The target is annotated as a propeptide PepSY and peptidase M4 protein from Methylophaga lonarensis, and the stretch used here may be only one domain of it. PepSY domains are commonly found in the propeptides of M4 peptidases. The binder is a nanobody, a single antibody domain that usually makes contact through three loops, CDR1 to CDR3. Both chains were numbered sequentially from their first residue.

Target sequence: MAMPGTLALADIDHRAARELRLSGKILPLERIIEVVREVKTGIIIETELEFEKGRYIYEVEILDDDGLVWEIELDAATAEILKIELDD

Starting nanobody: QVKLQESGGGLVQPGESLTLSCAVSVRVIRFYGMGWYRQAPGKQREMVASIVGKDLINYLDSVKGRFTVSRDNTKNTVKLQMNSLKPEDTAIYYCNAQGVPRGRLYSYWGQGTQVTVSS

The two are predicted to dock like this:
């Protein structure tokens, strides 16, 4: 069972994301997508920006050629991949 | 088996420079991320510099403008040029490489090299 975390798991709205990007706290989404495409082939079907455990995280959902949906989490400031798993 | 070996650490005076090098036993192109972390006594390990993907480079704010990370795919090395060293840069420096073979996340670490900047 997925436990949505604290209320800090609420999606960050696009205005807040823009300010974070302009202040240099997170990378532009297009840079995140470049890293994702280097490690996983498929169609990106969803992206979200979250704050969790003191860091900003991009969550990217990818539909692969086999019809499976994968979730990739990346540190939004550095593009470090934190997690890759099948989305239930 | 992937092996990472750091070199270039040592004792220096403030304001001096060091170049750290990390030799990698496989082609570095296989990794989506490579970089340098450091750990000072009593502190958590922190990212100092990283290269992600083709050309994304990150630096810890306190080292920007002084440190430069680079990757040489021909020599299978990752280097950290450290200029204008300060006592607060004293730490064990670790080379790190990250890959996702077959969709699984793997992280590889070297043994570390000591950098000491006298106070």
């Amino acid at each position: 069972m997925a436990m949505p975390g604290t209320l800090a798991l609420a999606d960050i709205d696009h205005r807040a994301a823009r300010e974070l990007r302009l202040s240099g706290k997170i990378l532009p989404l297009e840079r995140i997508i470049e890293v994702v495409r280097e490690v996983k082939t498929g169609i990106i079907i969803e992206t979200e920006l979250e704050f969790e455990k003191g860091r900003y995280i991009y969550e990217v959902e990818i539909l692969d050629d086999d019809g499976l949906v994968w979730e990739i989490e990346l540190d939004a400031a550095t593009a470090e991949i934190l997690k890759i798993e099948l989305d239930d | 088996q992937v092996k990472l070996q750091e070199s270039g650490g040592g004792l220096v005076q403030p304001g001096e420079s060091l170049t750290l090098s990390c030799a990698v036993s496989v082609r570095v192109i296989r990794f989506y991320g490579m970089g340098w972390y450091r750990q000072a006594p009593g502190k958590q390990r922190e990212m100092v510099a990283s290269i992600v993907g083709k050309d994304l480079i990150n630096y810890l704010d306190s080292v920007k403008g002084r440190f430069t990370v680079s990757r040489d795919n021909t020599k299978n090395t990752v280097k950290l040029q450290m200029n204008s060293l300060k006592p607060e840069d004293t730490a064990i420096y670790y080379c790190n490489a990250q890959g996702v073979p077959r969709g699984r996340l793997y992280s590889y670490w070297g043994q570390g090299t000591q950098v000491t900047v006298s106070s």

The site combined a helix, a strand and nearby loops. The target's helix offered Arg31, Glu34, Val35, Glu38 and Val39, with Leu27 and Lys40 in the adjoining loops. Its strands supplied Trp70, Leu82, Lys83 and Ile84, and a loop ran from Ala77 to Ile81. The surface was therefore greasy in patches, with charges of both signs between them.

In the starting complex, the binder's Tyr32 (CDR1) lay against target Val39 and Ile81. From CDR2, Val52 covered Val35 and Ala79, Leu56 covered Leu27 and Arg31, Asp55 formed a salt bridge with Arg31, and Asn58 sat on Thr78. From CDR3, Gln98 hydrogen-bonded to Glu80, while Val100 and Leu105 met the hydrophobic residues around Val39, Ile81, Leu82 and Ile84.

All structures and binding outcomes below were calculated, not measured, and would need experiments to confirm them.

## Tyr32→Arg with Leu105→Gln

This mutant carried two swaps, one in CDR1 and one in CDR3. In the parent sequence, Tyr32 packed on target Val39 and Ile81 and its side chain hydrogen-bonded to the backbone of Ile81. Leu105 packed on Ile81 and Leu82.

So, the double mutant versus the parent sequence: the mutant was predicted to bind weaker, and the parent was kept. Neither new side chain could be placed reliably, so no replacement contacts could be read. Both swaps put polar or charged groups where the target is hydrophobic, which probably hurt, but the pair did not show which mattered more.

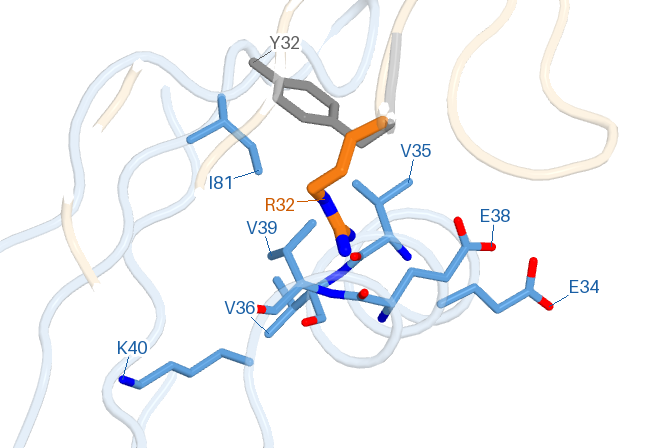
Tyr32→Arg laid onto the parent's pose, old side chain gray, new one orange, and target residues including Val39 and Ile81 blue. Here and below, any dashes link polar atoms that lie close in one sampled model; the text follows the consensus of the predictions, so the two can differ.

## Gly53→Leu with Arg104→Glu

The next mutant changed CDR2 and CDR3 together. Gly53, with no side chain to offer, only brushed target Glu38. Arg104 had no steady contact with the target.

The predicted interaction between the target and this double mutant benefited, and it became the new parent sequence. Leu53 now packed on Glu34, Val35 and Glu38 of the target helix, while Glu104 still made no steady contact. The hydrogen bond from the backbone of the binder's Lys54 to Glu38 was lost. The added apolar contact with Val35 may have outweighed that loss, though the two swaps were never separated and Glu104 could have contributed.

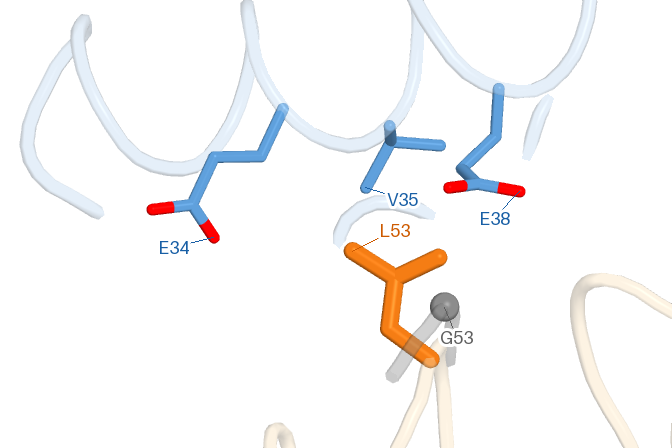
Gly53→Leu beside target residues Glu34, Val35 and Glu38.

## Tyr32→Gly with Gln98→His

Here CDR1 and CDR3 were changed at once. Tyr32 still packed on target Val39 and Ile81 and hydrogen-bonded to the Ile81 backbone. Gln98 hydrogen-bonded to Glu80.

Once both swaps were made, the binder was expected to grip the target more loosely than the parent sequence did, so the parent stayed. Gly32 made only slight contact with Val35, Val39 and Ile81, and His98 scarcely reached Glu80. Removing the whole tyrosine side chain plausibly cost apolar contact, but the histidine swap may have shared in the loss.

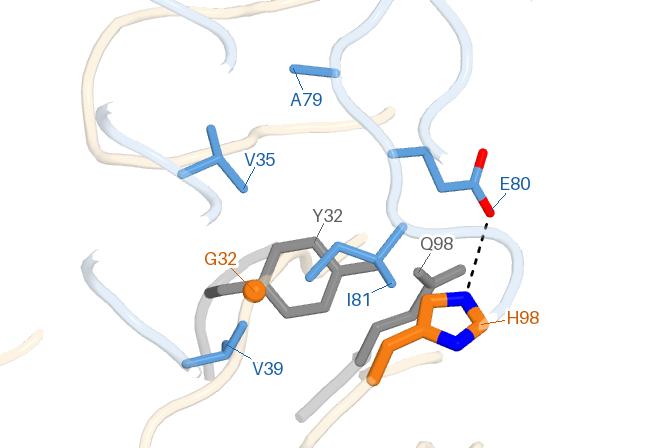
Tyr32→Gly and Gln98→His near target residues Val35, Val39, Glu80 and Ile81.

## Leu56→Ser

This single swap was in CDR2, where Leu56 packed on target Leu27 and Arg31 near the start of the helix.

In the modelled complex with the target, the Leu56→Ser mutant was predicted to bind far less favorably than the parent sequence, which was retained. The serine had no dependable position in the model. A small polar side chain cannot replace the apolar bulk of leucine against Leu27, which is the likeliest reason for the large drop.

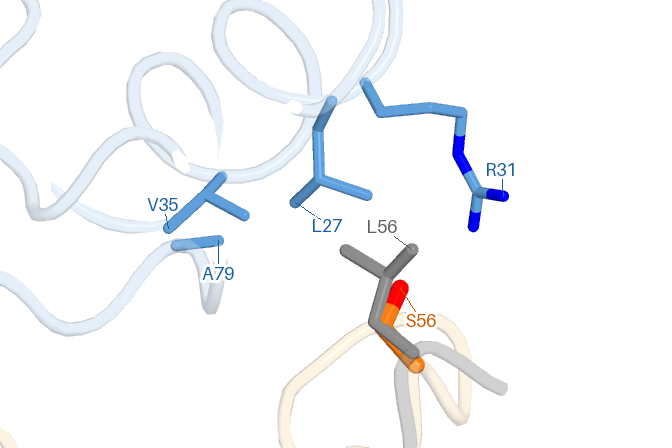
Leu56→Ser laid onto the parent's pose, with target residues Leu27, Arg31, Val35 and Ala79.

## Asn58→Gln

Also in CDR2, Asn58 packed on target Thr78. Glutamine has the same amide group on a side chain one carbon longer.

So, the Asn58→Gln mutant versus the parent sequence: the two were predicted to bind about the same, and the parent was kept. Gln58 packed on Thr78 just as asparagine had. With the chemistry and the contact both conserved, the extra length probably had little to gain or lose.

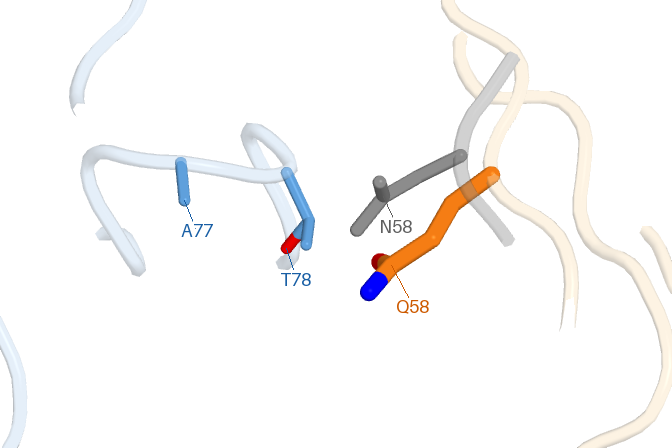
Asn58→Gln beside target residues Ala77 and Thr78.

## Leu56→Lys

Position 56 was changed again, this time to a long, positively charged side chain. The leucine being replaced packed on target Leu27 and Arg31.

The predicted interaction between the target and the Leu56→Lys mutant suffered badly, and the parent sequence was unchanged. The lysine could not be placed with confidence. Lysine has length, but it brings a positive charge to a spot beside Leu27 and the like-charged Arg31, a plausible source of the loss.

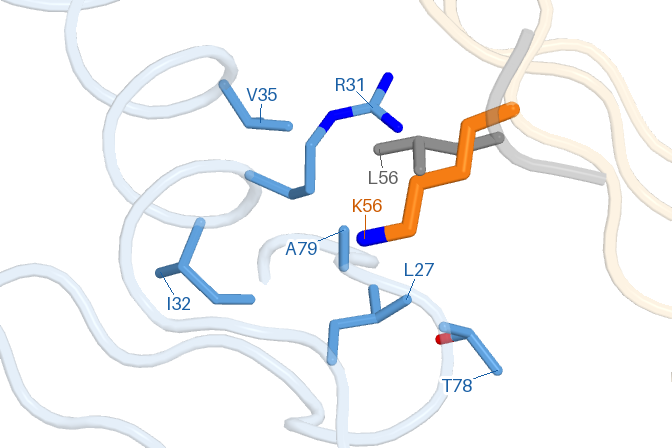
Leu56→Lys laid onto the parent's pose, with target residues including Leu27 and Arg31.

## Tyr32→Asp

This mutant tested a negative charge in CDR1. Tyr32 packed on target Val39 and Ile81 and hydrogen-bonded to the Ile81 backbone.

Once Tyr32→Asp was made, the binder was expected to grip the target more loosely than the parent sequence did, and the swap was not carried forward. Asp32 made only faint contact with Glu38 and Val39. Elsewhere the binder's Arg30 gained a salt bridge with Glu38, and Gln98 gained a hydrogen bond to the Ile81 backbone. Those gains evidently did not compensate in the prediction, perhaps because aspartate lacks the tyrosine's aromatic surface and sits near a like charge, Glu38.

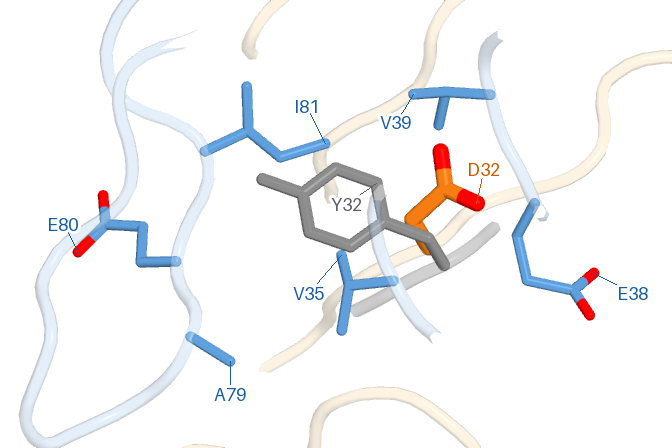
Tyr32→Asp near target residues Val35, Glu38, Val39 and Ile81.

## Val100→Tyr

In CDR3, Val100 packed on target Val39 and Ile84, linking helix and strand. The swap put a large aromatic side chain in place of a compact one.

In the modelled complex with the target, the Val100→Tyr mutant was predicted to bind less favorably than the parent sequence, which stayed in place. Tyr100 kept Val39 and Ile84 and added Lys40. Around it, Tyr32 lost its hydrogen bond to the Ile81 backbone, and Leu105 exchanged packing on Leu82 for packing on Ile84. The larger side chain may have disturbed its neighbors, so more contact at one position did not mean a better prediction overall.

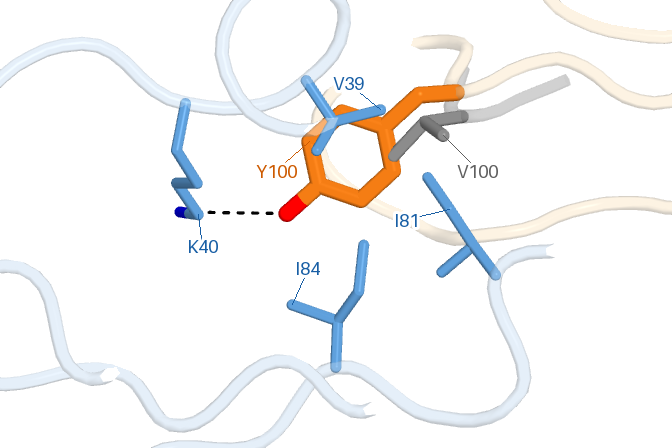
Val100→Tyr with target residues Val39, Lys40, Ile81 and Ile84.

## Leu53→Phe

This swap revisited CDR2, where the parent's Leu53 packed on target Glu34, Val35 and Glu38. Phenylalanine is also hydrophobic, but larger, flat and aromatic.

So, the Leu53→Phe mutant versus the parent sequence: the mutant was predicted to bind far weaker, and leucine was kept. The model gave no trustworthy placement for Phe53. Its extra size may not have suited this spot, but the available contacts do not explain so large a loss.

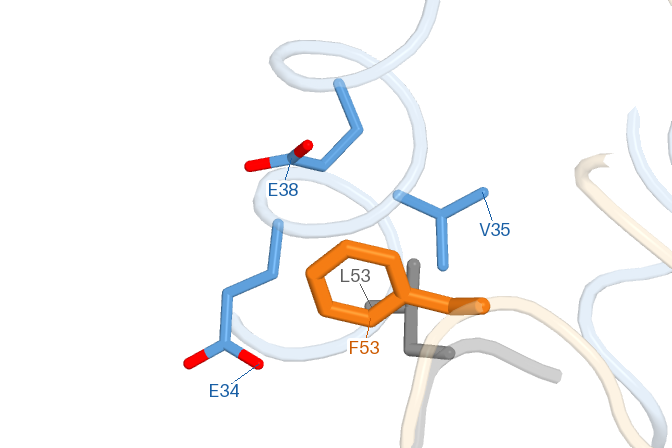
Leu53→Phe beside target residues Glu34, Val35 and Glu38.

## Gln98→Lys

Gln98 in CDR3 hydrogen-bonded to target Glu80. The swap replaced its neutral amide with a positive charge.

The predicted interaction between the target and the Gln98→Lys mutant benefited greatly, and this mutant became the parent sequence. Lys98 packed on Glu80, and the earlier hydrogen bond was no longer listed. Attraction between opposite charges is the likely advantage, although the model showed the contact as packing and not as a defined salt bridge.

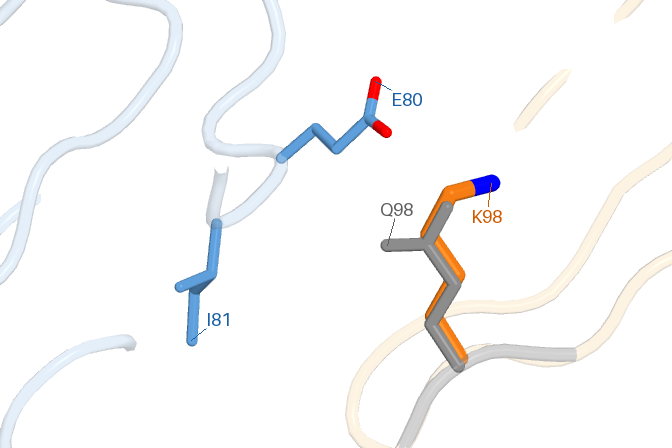
Gln98→Lys beside target residues Glu80 and Ile81.

## Leu56→Trp

Position 56 now received a large aromatic side chain. As before, the parent's Leu56 packed on target Leu27 and Arg31.

Once Leu56→Trp was made, the binder was expected to grip the target much more loosely than the parent sequence did, so the swap was dropped. Trp56 had no reliable placement. Since tryptophan is hydrophobic, lost greasiness cannot be the explanation here; its bulk is the likelier problem.

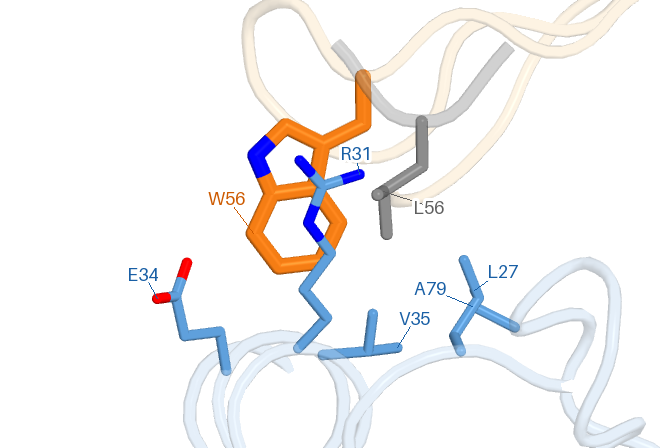
Leu56→Trp with target residues Leu27, Arg31, Glu34, Val35 and Ala79.

## Leu56→Trp with Asn58→Gln

The same tryptophan was then paired with a second CDR2 swap. Leu56 packed on target Leu27 and Arg31, and Asn58 packed on Thr78.

In the modelled complex with the target, this double mutant was predicted to bind far less favorably than the parent sequence, which was kept. This time Trp56 could be placed, packing on Arg31 and Glu34, and Gln58 hydrogen-bonded to the Ala77 backbone. However, Val52 lost its packing on Val35 and Ala79, and Asp55 lost its salt bridge with Arg31. The bulky tryptophan may have displaced these neighbors; it had also done badly alone, whereas Asn58→Gln alone had been neutral in an earlier parent.

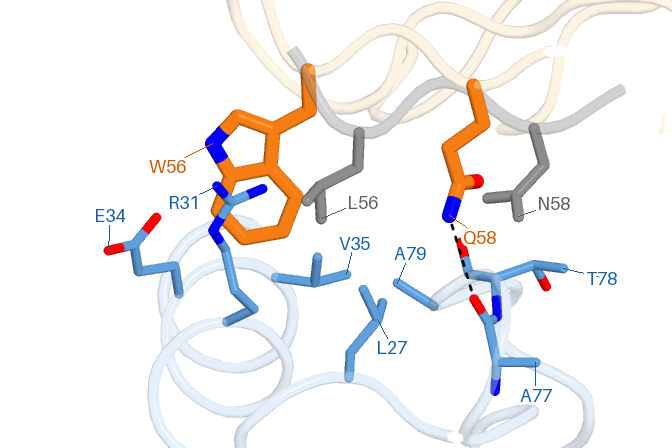
Leu56→Trp and Asn58→Gln among target residues including Leu27, Arg31, Ala77 and Thr78.

## Gly33→Arg with Leu56→Trp

Here the tryptophan was combined with a CDR1 swap. Gly33 had no steady contact with the target, while Leu56 packed on Leu27 and Arg31.

So, the double mutant versus the parent sequence: the mutant was predicted to bind far weaker, and the parent remained. Neither Arg33 nor Trp56 could be positioned reliably. Because Leu56→Trp alone had already brought a large loss, the effect of Arg33 could not be judged.

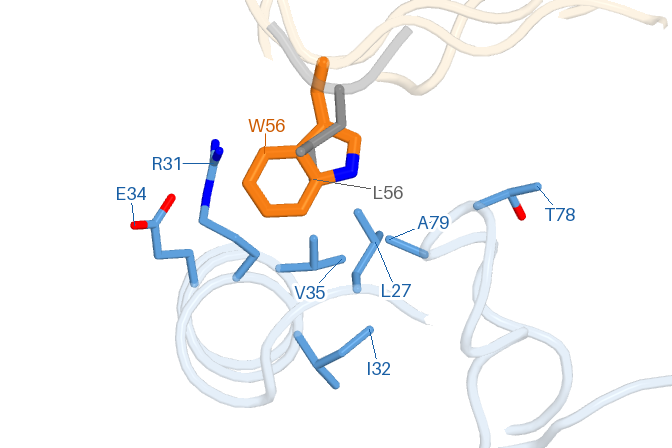
Leu56→Trp from this double mutant laid onto the parent's pose, with target residues including Leu27, Arg31 and Glu34.

## Gly103→Asn

Gly103 in CDR3 only grazed target Ile84. Asparagine gave this position a short polar side chain.

The predicted interaction between the target and the Gly103→Asn mutant benefited, and it became the parent sequence. Asn103 hydrogen-bonded to Lys40 and packed on both Lys40 and Trp70. A polar side chain where there had been none probably helped by adding these contacts.

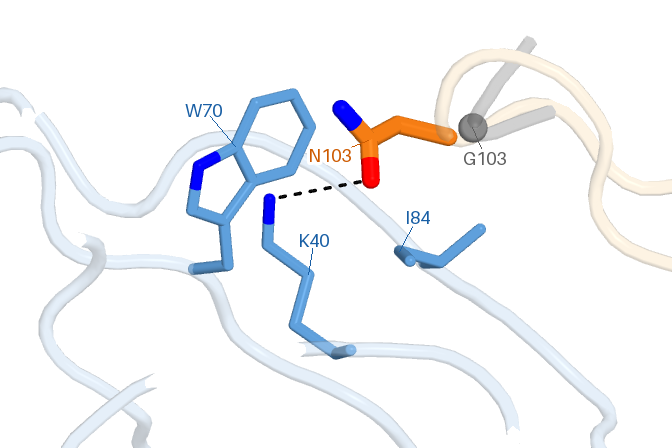
Gly103→Asn with target residues Lys40, Trp70 and Ile84.

## Lys98→Gln

This swap returned position 98 to glutamine within the current parent. Lys98 packed on target Glu80.

Once Lys98→Gln was made, the binder was expected to grip the target more loosely than the parent sequence did, so lysine was kept. Gln98 regained a hydrogen bond to Glu80, and Asn58 gained one to the Thr78 backbone. The loss despite both gains fits the idea that a positive charge facing Glu80 is worth more than a neutral amide.

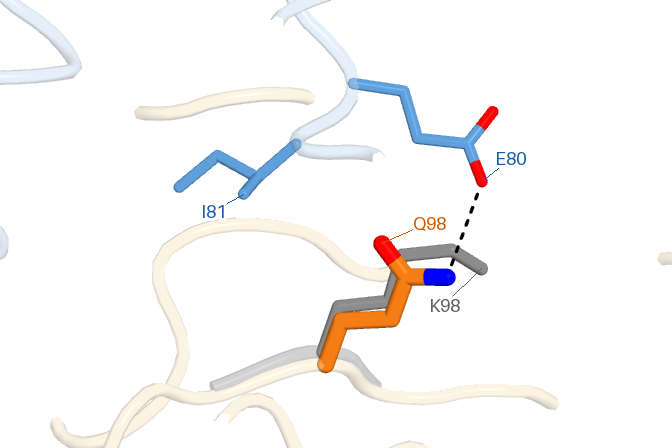
Lys98→Gln beside target residues Glu80 and Ile81.

## Leu105→Phe

In the current parent, Leu105 of CDR3 packed on a run of target residues, Ile81, Leu82, Lys83 and Ile84. The swap kept the position hydrophobic but made it aromatic and larger.

In the modelled complex with the target, the Leu105→Phe mutant was predicted to bind far less favorably than the parent sequence, which was retained. Phe105 packed only on Ile81. Tyr32 lost its hydrogen bond to the Ile81 backbone and Asn103 its packing on Trp70, while Asn58 gained a hydrogen bond to the Thr78 backbone. Phenylalanine probably fitted this stretch less well than leucine.

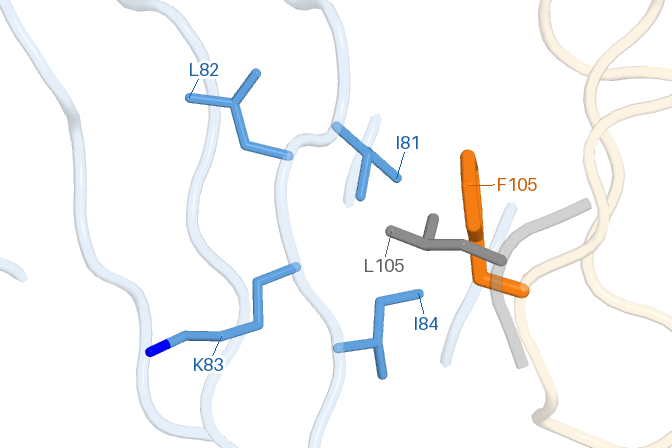
Leu105→Phe along target residues Ile81, Leu82, Lys83 and Ile84.

## Best design and what the site favored

The best design was the Gly103→Asn mutant, which also carried Leu53, Lys98 and Glu104. It was predicted to bind far better than the starting nanobody.

Final nanobody: QVKLQESGGGLVQPGESLTLSCAVSVRVIRFYGMGWYRQAPGKQREMVASIVLKDLINYLDSVKGRFTVSRDNTKNTVKLQMNSLKPEDTAIYYCNAKGVPRNELYSYWGQGTQVTVSS

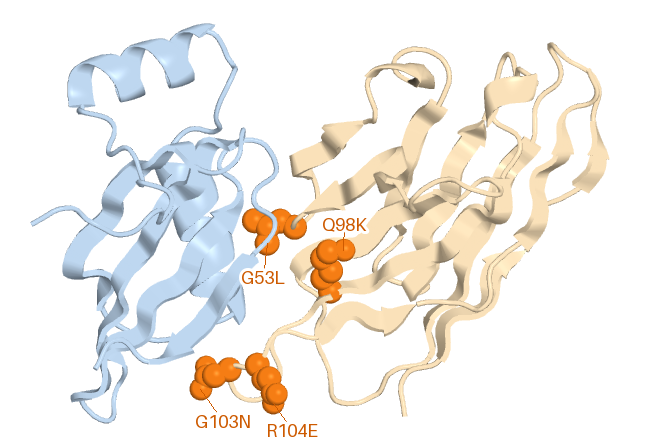
The whole final complex, target pale blue and binder pale orange, with side chains that differ from the start shown as orange spheres.

The predictions favor a binder that meets this target with well-fitted hydrophobic side chains and places charge only where the target offers its opposite. Position 56 was the most sensitive: leucine suited Leu27 and Arg31, while serine, lysine and tryptophan all brought large predicted losses. Position 105 also favored leucine along Ile81 to Ile84; phenylalanine did much worse, and glutamine was part of a weaker pair. At position 100, compact valine was preferred to tyrosine between Val39 and Ile84.

Tyrosine was the best choice tried at position 32, against Val39 and Ile81. Aspartate alone was worse, and arginine and glycine each appeared in weaker pairs. Position 98 favored a positive charge facing Glu80, a preference supported by swaps in both directions. At position 103, asparagine reached Lys40 and Trp70 where glycine could not.

Leucine at 53 looks useful against Val35, and phenylalanine there was much worse, but leucine's gain arrived together with Glu104 and cannot be assigned to it alone. Position 58 tolerated either asparagine or glutamine. For this target, the predictions advise against aromatic bulk at 53, 56, 100 or 105, and against judging a swap by its new contacts alone, since several mutants gained contacts and still fared worse.